User: The target is U6 snRNA-associated Sm-like protein LSm5, from a flowering plant.

Target sequence: MSHNPSQLLPAELIDRCIGSKIWVIMKGDKELVGTLKGFDVYVNMVLEDVTEYEITAEGRRITKLDQILLNGNNIAILVPGGSPDPE

Starting binder: DKDEIKKAIKAILKIIKDAMKAAKKILKKSKNKKSKEKIEELVRLLKKYMKVFKRVLKKLENDDSDNLDEIRIFLQLTIVFMKRNVDEFNDDQ

A model of the two together, with the target as the first chain:
């Protein structure tokens, strides 16, 4: 087993989340919850059954999306098993 | 191990708060609009990290979660992403 800290980076950790719901917090005003279907080395990700949350001046906007491709550069936080409003 | 995780989160929160204070001081001194915009993005990003870490700490304090493994994965991922995002600001300097 390799104990290279740079090798323990996002790929190995994100692999554990494939097939599971994840909460994605973007650098902007958007957050998403969806099932992680795949990702690449740049952490571009494909999510399915996505609920998008956006905070606007008129309140929280919620949009349902079937599938989305996320740009890894726009991702701030990945939260396995969480959601913006966990109860 | 729960206490170790709580201590780590509290330490991370203090680092974030100190970084936000330093960034706000730079904003007051800066005359370059491009540099100000980058620092403002950093402050917004740090606020997002602080919000999530506070939520997780609150759950641990309330004993609402037995999913310590999930929380460890979250911490490792967040440290990696935070380092990448902060390094992007340093590389642009």

Expert: All structures and binding effects here are computed estimates, with no experimental test behind them.

User: What do p.Tyr49Lys and p.Glu70Gln do to the binder?

Expert: Predicted binding is weaker, so the starting design stays the baseline. Binder Tyr49 lies against target Ala76 and Ile77 and hydrogen-bonds to the Ala76 backbone, while binder Glu70 touches target Pro80. The edited binder cannot be placed reliably. Putting a charge on that nonpolar patch may be costly, though the edits are not separated here.

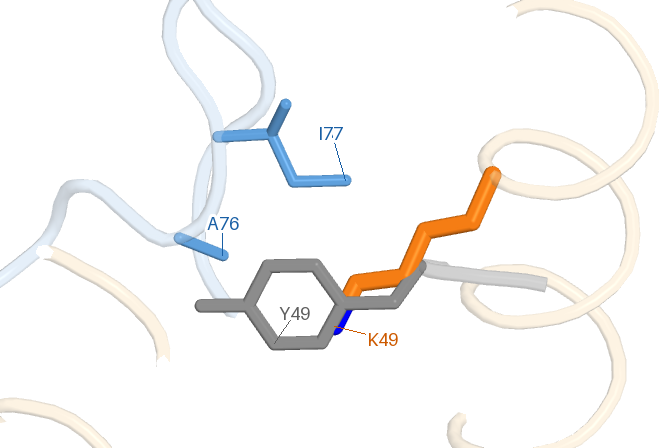
The site of p.Tyr49Lys by Ala76 and Ile77, with old side chains in gray, new in orange and target residues in blue. Only one of the repeated predictions is pictured each time, with dashes for its possible hydrogen bonds; the discussion ignores those that don't recur across predictions.

User: What about p.Leu46Phe with p.Ile73Leu?

Expert: This design outperforms in silico and becomes the baseline. On the binder's third helix, Ile73 touches only target Arg16, whereas Leu73 also reaches Leu13, Cys17 and Pro80. Leucine branches farther from the backbone, which may suit this surface. Position 46 has no consistent target contact either way, but could contribute indirectly.

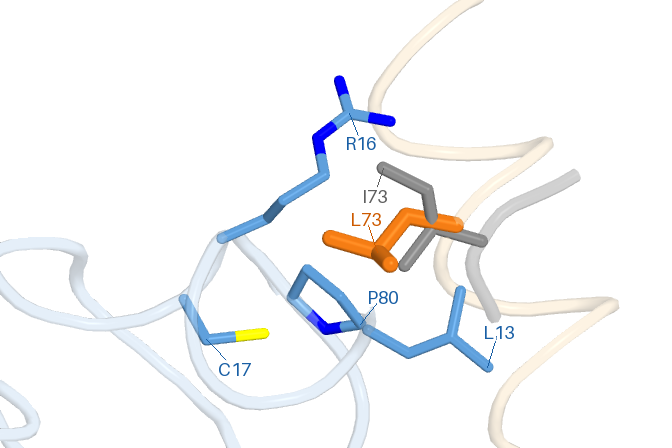
p.Ile73Leu among target Leu13, Arg16, Cys17 and Pro80.

User: And p.Arg55Met, p.Leu73Phe and p.Leu77Val?

Expert: Together they underperform in silico. Phe73 keeps the leucine's partners, but the shorter Val77 loses target Ile14 and Pro80. Met55 still touches target Trp23, yet gives up the arginine's hydrogen bonds to the backbone of target Ser83 and Pro84. Either loss could matter.

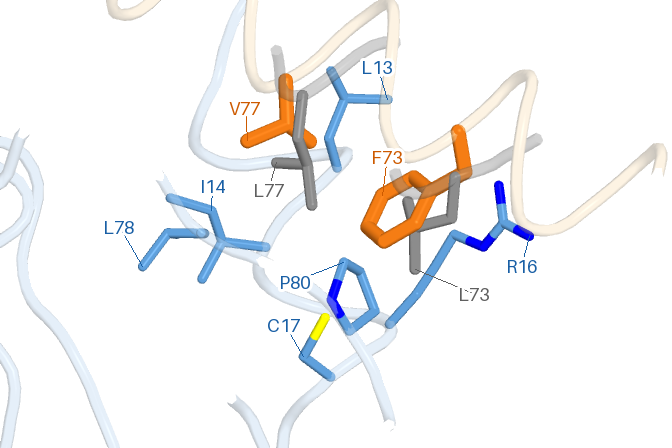
p.Leu73Phe and p.Leu77Val near target Leu13, Ile14, Leu78 and Pro80.

User: What happens with p.Val80Tyr alone?

Expert: Predicted binding is about the same, and the baseline keeps valine. Both side chains rest on target Pro10, so the larger ring finds no new partner in this design.

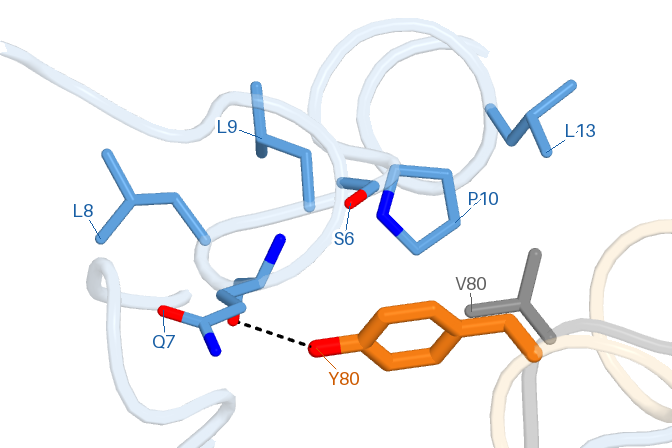
p.Val80Tyr beside target Leu8, Leu9 and Pro10.

User: How do p.Lys48Arg, p.Tyr49Phe and p.Glu88Met fare?

Expert: They perform on a par with the baseline in silico and are not kept. Arg48 trades contact with target Lys27 for a salt bridge to Glu31. Phe49 stays against target Ile77 without the tyrosine's hydrogen bond, and Met88 touches target Asn73 in place of the glutamate's salt bridge to Lys27. Gains and losses may cancel.

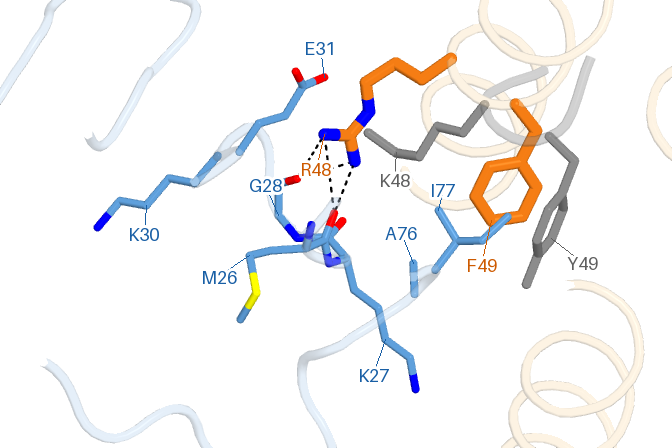
p.Lys48Arg and p.Tyr49Phe near target Lys27, Glu31, Ala76 and Ile77.

User: What follows from p.Gln76Ala, p.Leu77Gly and p.Glu88Arg?

Expert: Predicted binding is far weaker, with no dependable placement of the binder. In the baseline, Gln76 touches target Leu13, and Leu77 sits among Leu13, Ile14, Leu78 and Pro80. Glycine removes that nonpolar side chain and can loosen a helix, while Arg88 would bring a like charge toward target Lys27. All could contribute.

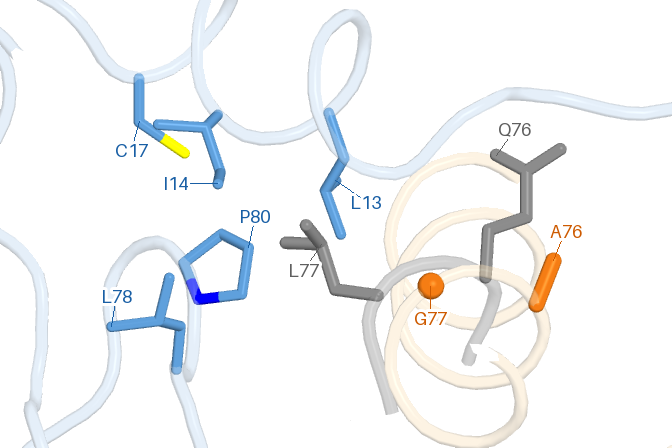
p.Leu77Gly and p.Gln76Ala by target Leu13, Ile14, Leu78 and Pro80.

User: And p.Val80Asp, p.Phe81Tyr and p.Glu88Gln?

Expert: The design underperforms badly in silico, and its binding arrangement is uncertain. Aspartate replaces a nonpolar contact with target Pro10, and Tyr81 adds a hydroxyl where phenylalanine meets target Val43, Ile75 and Leu78. Burying polar groups there is plausibly expensive. Gln88 also removes the charge that pairs with target Lys27.

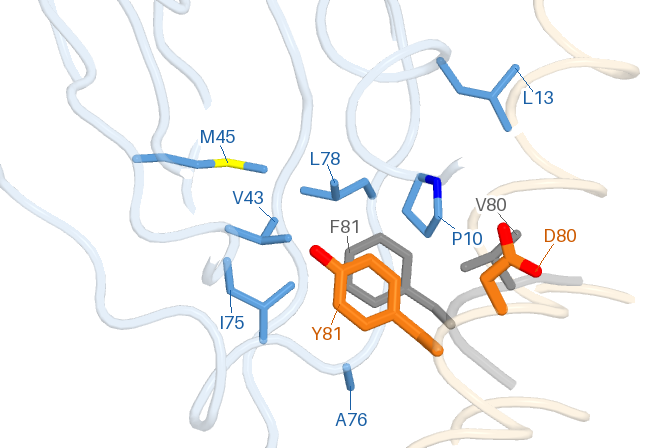
p.Phe81Tyr and p.Val80Asp near target Pro10, Val43, Ile75 and Leu78.

User: What about p.Glu41Met, p.Val80Tyr and p.Asn85Leu?

Expert: Predicted binding is stronger, and all three enter the baseline. Met41 lies along target Lys27, which Glu41 does not consistently reach, and Tyr80 now covers target Leu9 as well as Pro10. Leu85 only grazes Lys27, dropping the asparagine's hydrogen bond. Since tyrosine alone makes little difference, the gain seems to need one or both of the other edits.

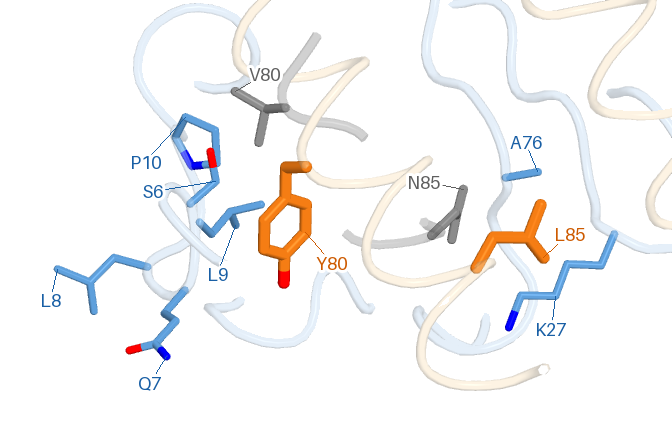
p.Val80Tyr and p.Asn85Leu with target Leu9, Pro10 and Lys27.

User: How about p.Leu73Ile, p.Phe74Tyr and p.Gln76His?

Expert: This combination underperforms in silico. Ile73 exchanges target Glu12 for Arg16, Tyr74 keeps target Val79 and Pro80 but loses Leu13, and His76 picks up Leu13. Binder Leu77 also shifts from target Leu78 toward Leu13. The result fits a preference for leucine at 73, without isolating it.

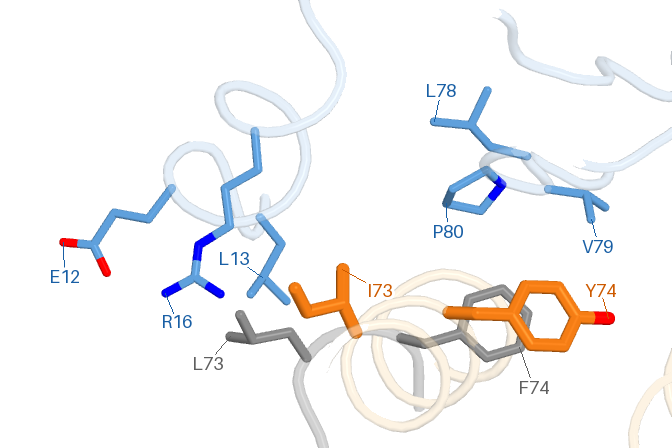
p.Phe74Tyr and p.Leu73Ile near target Leu13, Arg16, Val79 and Pro80.

User: What does p.Val52Ile do?

Expert: It outperforms in silico and is carried forward. Val52, on the binder's second helix, has no lasting target contact in the baseline, whereas isoleucine's extra carbon lets it reach target Trp23. Binder Lys48 also settles against Trp23 and Ile77. Better nonpolar packing probably outweighs the loss of binder Tyr49's hydrogen bond to target Ala76.

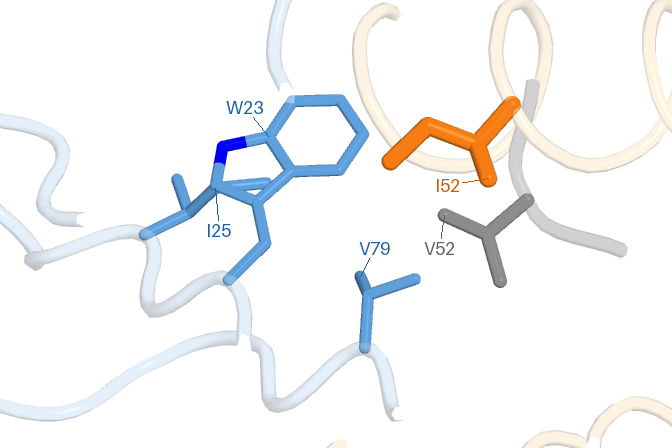
p.Val52Ile beside target Trp23, Ile25 and Val79.

User: And p.Phe74Trp, p.Tyr80Leu and p.Arg84Asp?

Expert: Predicted binding is much weaker, and the binder shifts position. Trp74 hydrogen-bonds to the backbone of target Leu78 but leaves Val79 and Pro80. Leu80 retains target Pro10 while losing Leu8 and Leu9. Asp84 loses the arginine's hydrogen bonds to the backbone of target Gly72 and Ile75. With so much disturbed, no single cause stands out.

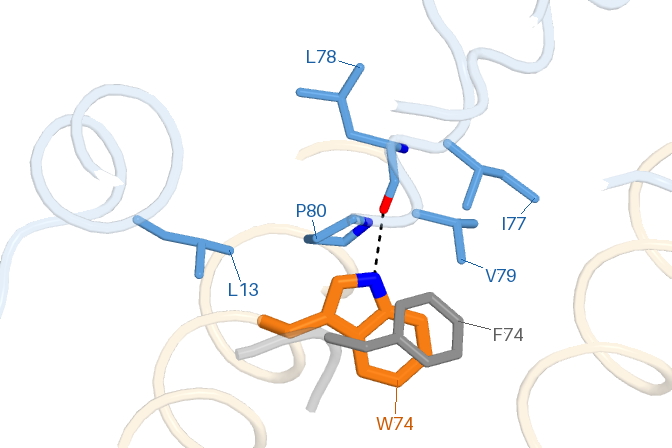
p.Phe74Trp near target Leu13, Leu78, Val79 and Pro80.

User: What is the effect of p.Asp87Asn?

Expert: Predicted binding is essentially unchanged, so aspartate stays. Neither side chain consistently meets the target, which probably explains why removing the charge matters little.

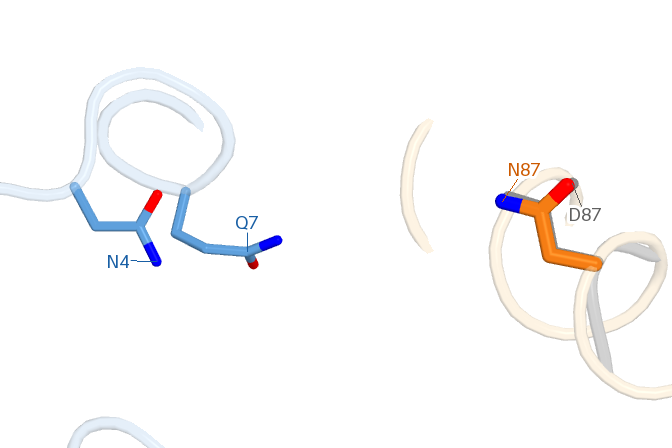
p.Asp87Asn with target Asn4 and Gln7.

User: What about p.Ile52Met, p.Leu77Asp and p.Glu88Met?

Expert: They underperform severely in silico, yielding no trustworthy complex. The edits alter the contact with target Trp23, put a charge among target Leu13, Leu78 and Pro80, and remove the salt bridge to Lys27. Asp77 is the leading suspect, since Met88 appears earlier without such a collapse, but Met52 may contribute.

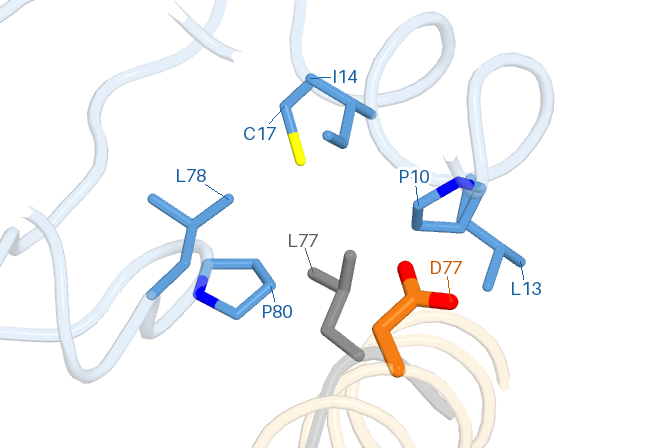
p.Leu77Asp, overlaid on the baseline's pose, among target Leu13, Leu78 and Pro80.

User: And p.Leu45Gln?

Expert: Predicted binding is far weaker. Gln45 still touches target Ala76, but binder Met41 loses target Lys27, and binder Lys48 loses Trp23 and Ile77. Binder Arg84 also ends up near the like charge of Lys27. A polar amide here appears to unsettle the surrounding interface.

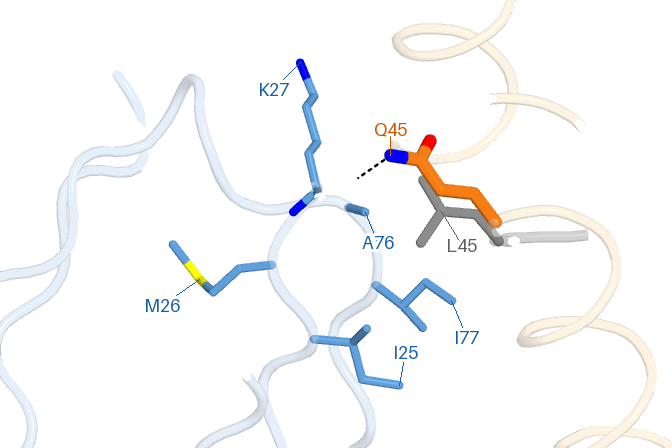
p.Leu45Gln near target Lys27, Ala76 and Ile77.

User: How does p.Tyr80Gln fare?

Expert: It underperforms by a wide margin in silico. Tyrosine spans target Leu8, Leu9 and Pro10, while glutamine reaches only Pro10, and contacts of binder Lys48 and Leu73 rearrange. This baseline seems to rely on the ring covering that nonpolar loop, even though valine does as well as tyrosine in an earlier one.

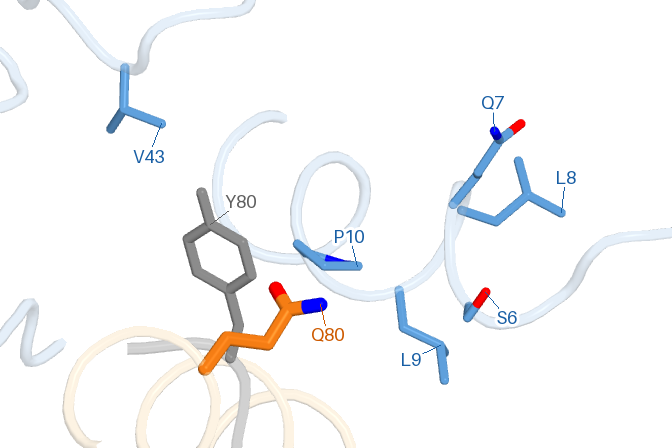
p.Tyr80Gln beside target Leu8, Leu9 and Pro10.

User: What about p.Glu70Gln by itself?

Expert: The design matches the baseline in silico and is not adopted. Either residue touches target Pro80, so the charge seems dispensable. That points toward Lys49 as the problem in the first design, although the background differs.

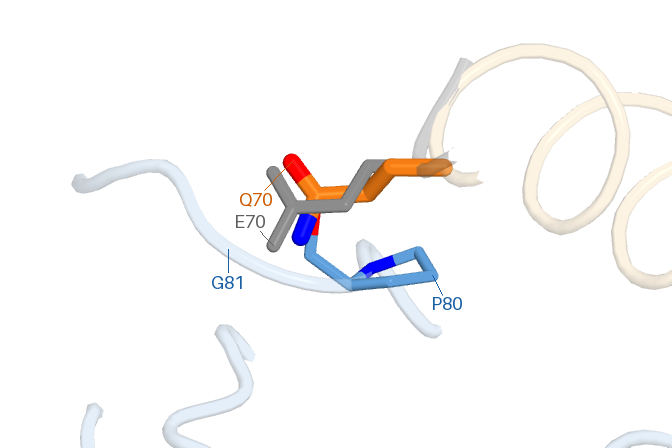
p.Glu70Gln next to target Pro80 and Gly81.

User: And p.Lys48Met?

Expert: Predicted binding hardly changes, and lysine stays. Methionine keeps contact with target Ile25 and Ile77 but loses Trp23 and the salt bridge to Glu31. Much of the lysine's value may lie in its hydrocarbon stem, which methionine can mimic.

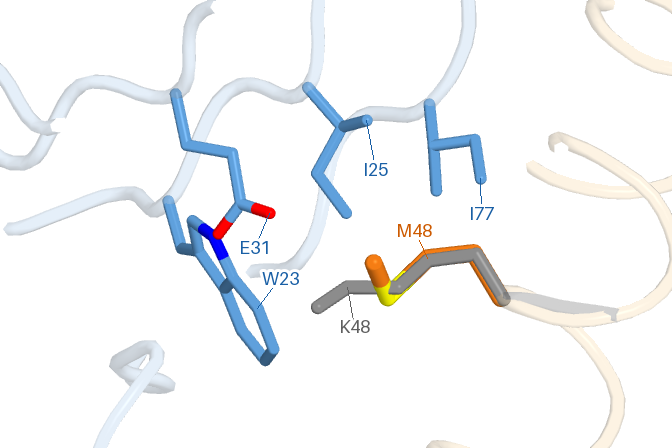
p.Lys48Met among target Trp23, Ile25, Glu31 and Ile77.

User: What do p.Met20Val and p.Tyr80Phe do?

Expert: They come out level in silico, leaving the baseline in place. Position 20, on the binder's first helix, does not engage the target with either residue. Phe80 preserves the contacts with target Leu8, Leu9 and Pro10 and adds Val43, suggesting that the ring matters more than the hydroxyl.

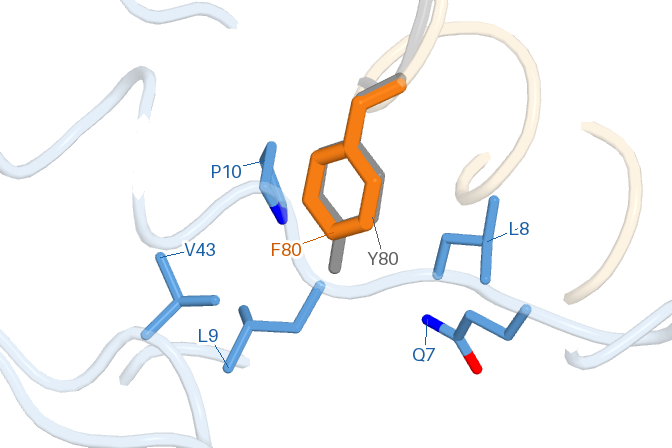
p.Tyr80Phe with target Leu8, Leu9, Pro10 and Val43.

User: How about p.Glu70Arg, p.Leu73Met and p.Tyr80Glu?

Expert: Predicted binding is weaker. Arg70 adds target Gly81 to its contact with Pro80, but Met73 loses target Leu13, and Glu80 loses Leu8 and Leu9. Binder Phe81 also leaves target Val43. Reduced nonpolar coverage is a likely cause, though the contacts do not explain why the drop is smaller than with Gln80 alone.

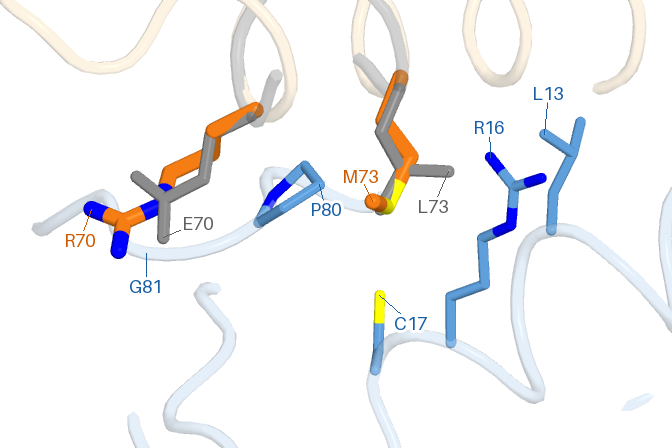
p.Leu73Met and p.Glu70Arg near target Leu13, Arg16, Pro80 and Gly81.

User: Which design is best overall, and what does this target want?

Expert: The best carries p.Glu41Met, p.Leu46Phe, p.Val52Ile, p.Ile73Leu, p.Val80Tyr and p.Asn85Leu. Its predicted binding is far stronger than the starting design's, and its interface is modeled with confidence.

Final binder: DKDEIKKAIKAILKIIKDAMKAAKKILKKSKNKKSKEKIEMLVRLFKKYMKIFKRVLKKLENDDSDNLDEIRLFLQLTIYFMKRLVDEFNDDQ

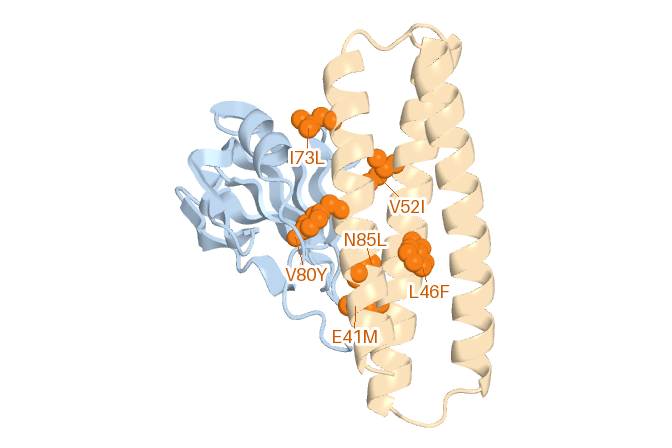
The final complex, with the target in pale blue, the binder in pale orange and side chains that differ from the start as orange spheres.

The predictions favor broad nonpolar coverage from two binder helices. On the second helix, they favor Leu45 against target Ala76, an aromatic residue at 49 against Ile77, and Ile52 reaching Trp23. On the third, they favor Tyr or Phe at 80 over target Leu8, Leu9 and Pro10. They also support keeping Leu73 and Leu77 by target Leu13 and Pro80, Phe74 by Val79, and Phe81 by Val43, Ile75 and Leu78, although that evidence comes from combined edits.

Among polar contacts, binder Arg84's hydrogen bonds to the target backbone may be worth preserving. The salt bridges from binder Lys48 and Glu88 look replaceable, and the charges at 70 and 87 seem optional.

The clearest thing to avoid is a polar side chain on a nonpolar patch, as glutamine at binder position 45 or 80 shows. Designs that shrink Leu77, or put a charge at 49, 77 or 80, also have weaker predicted binding.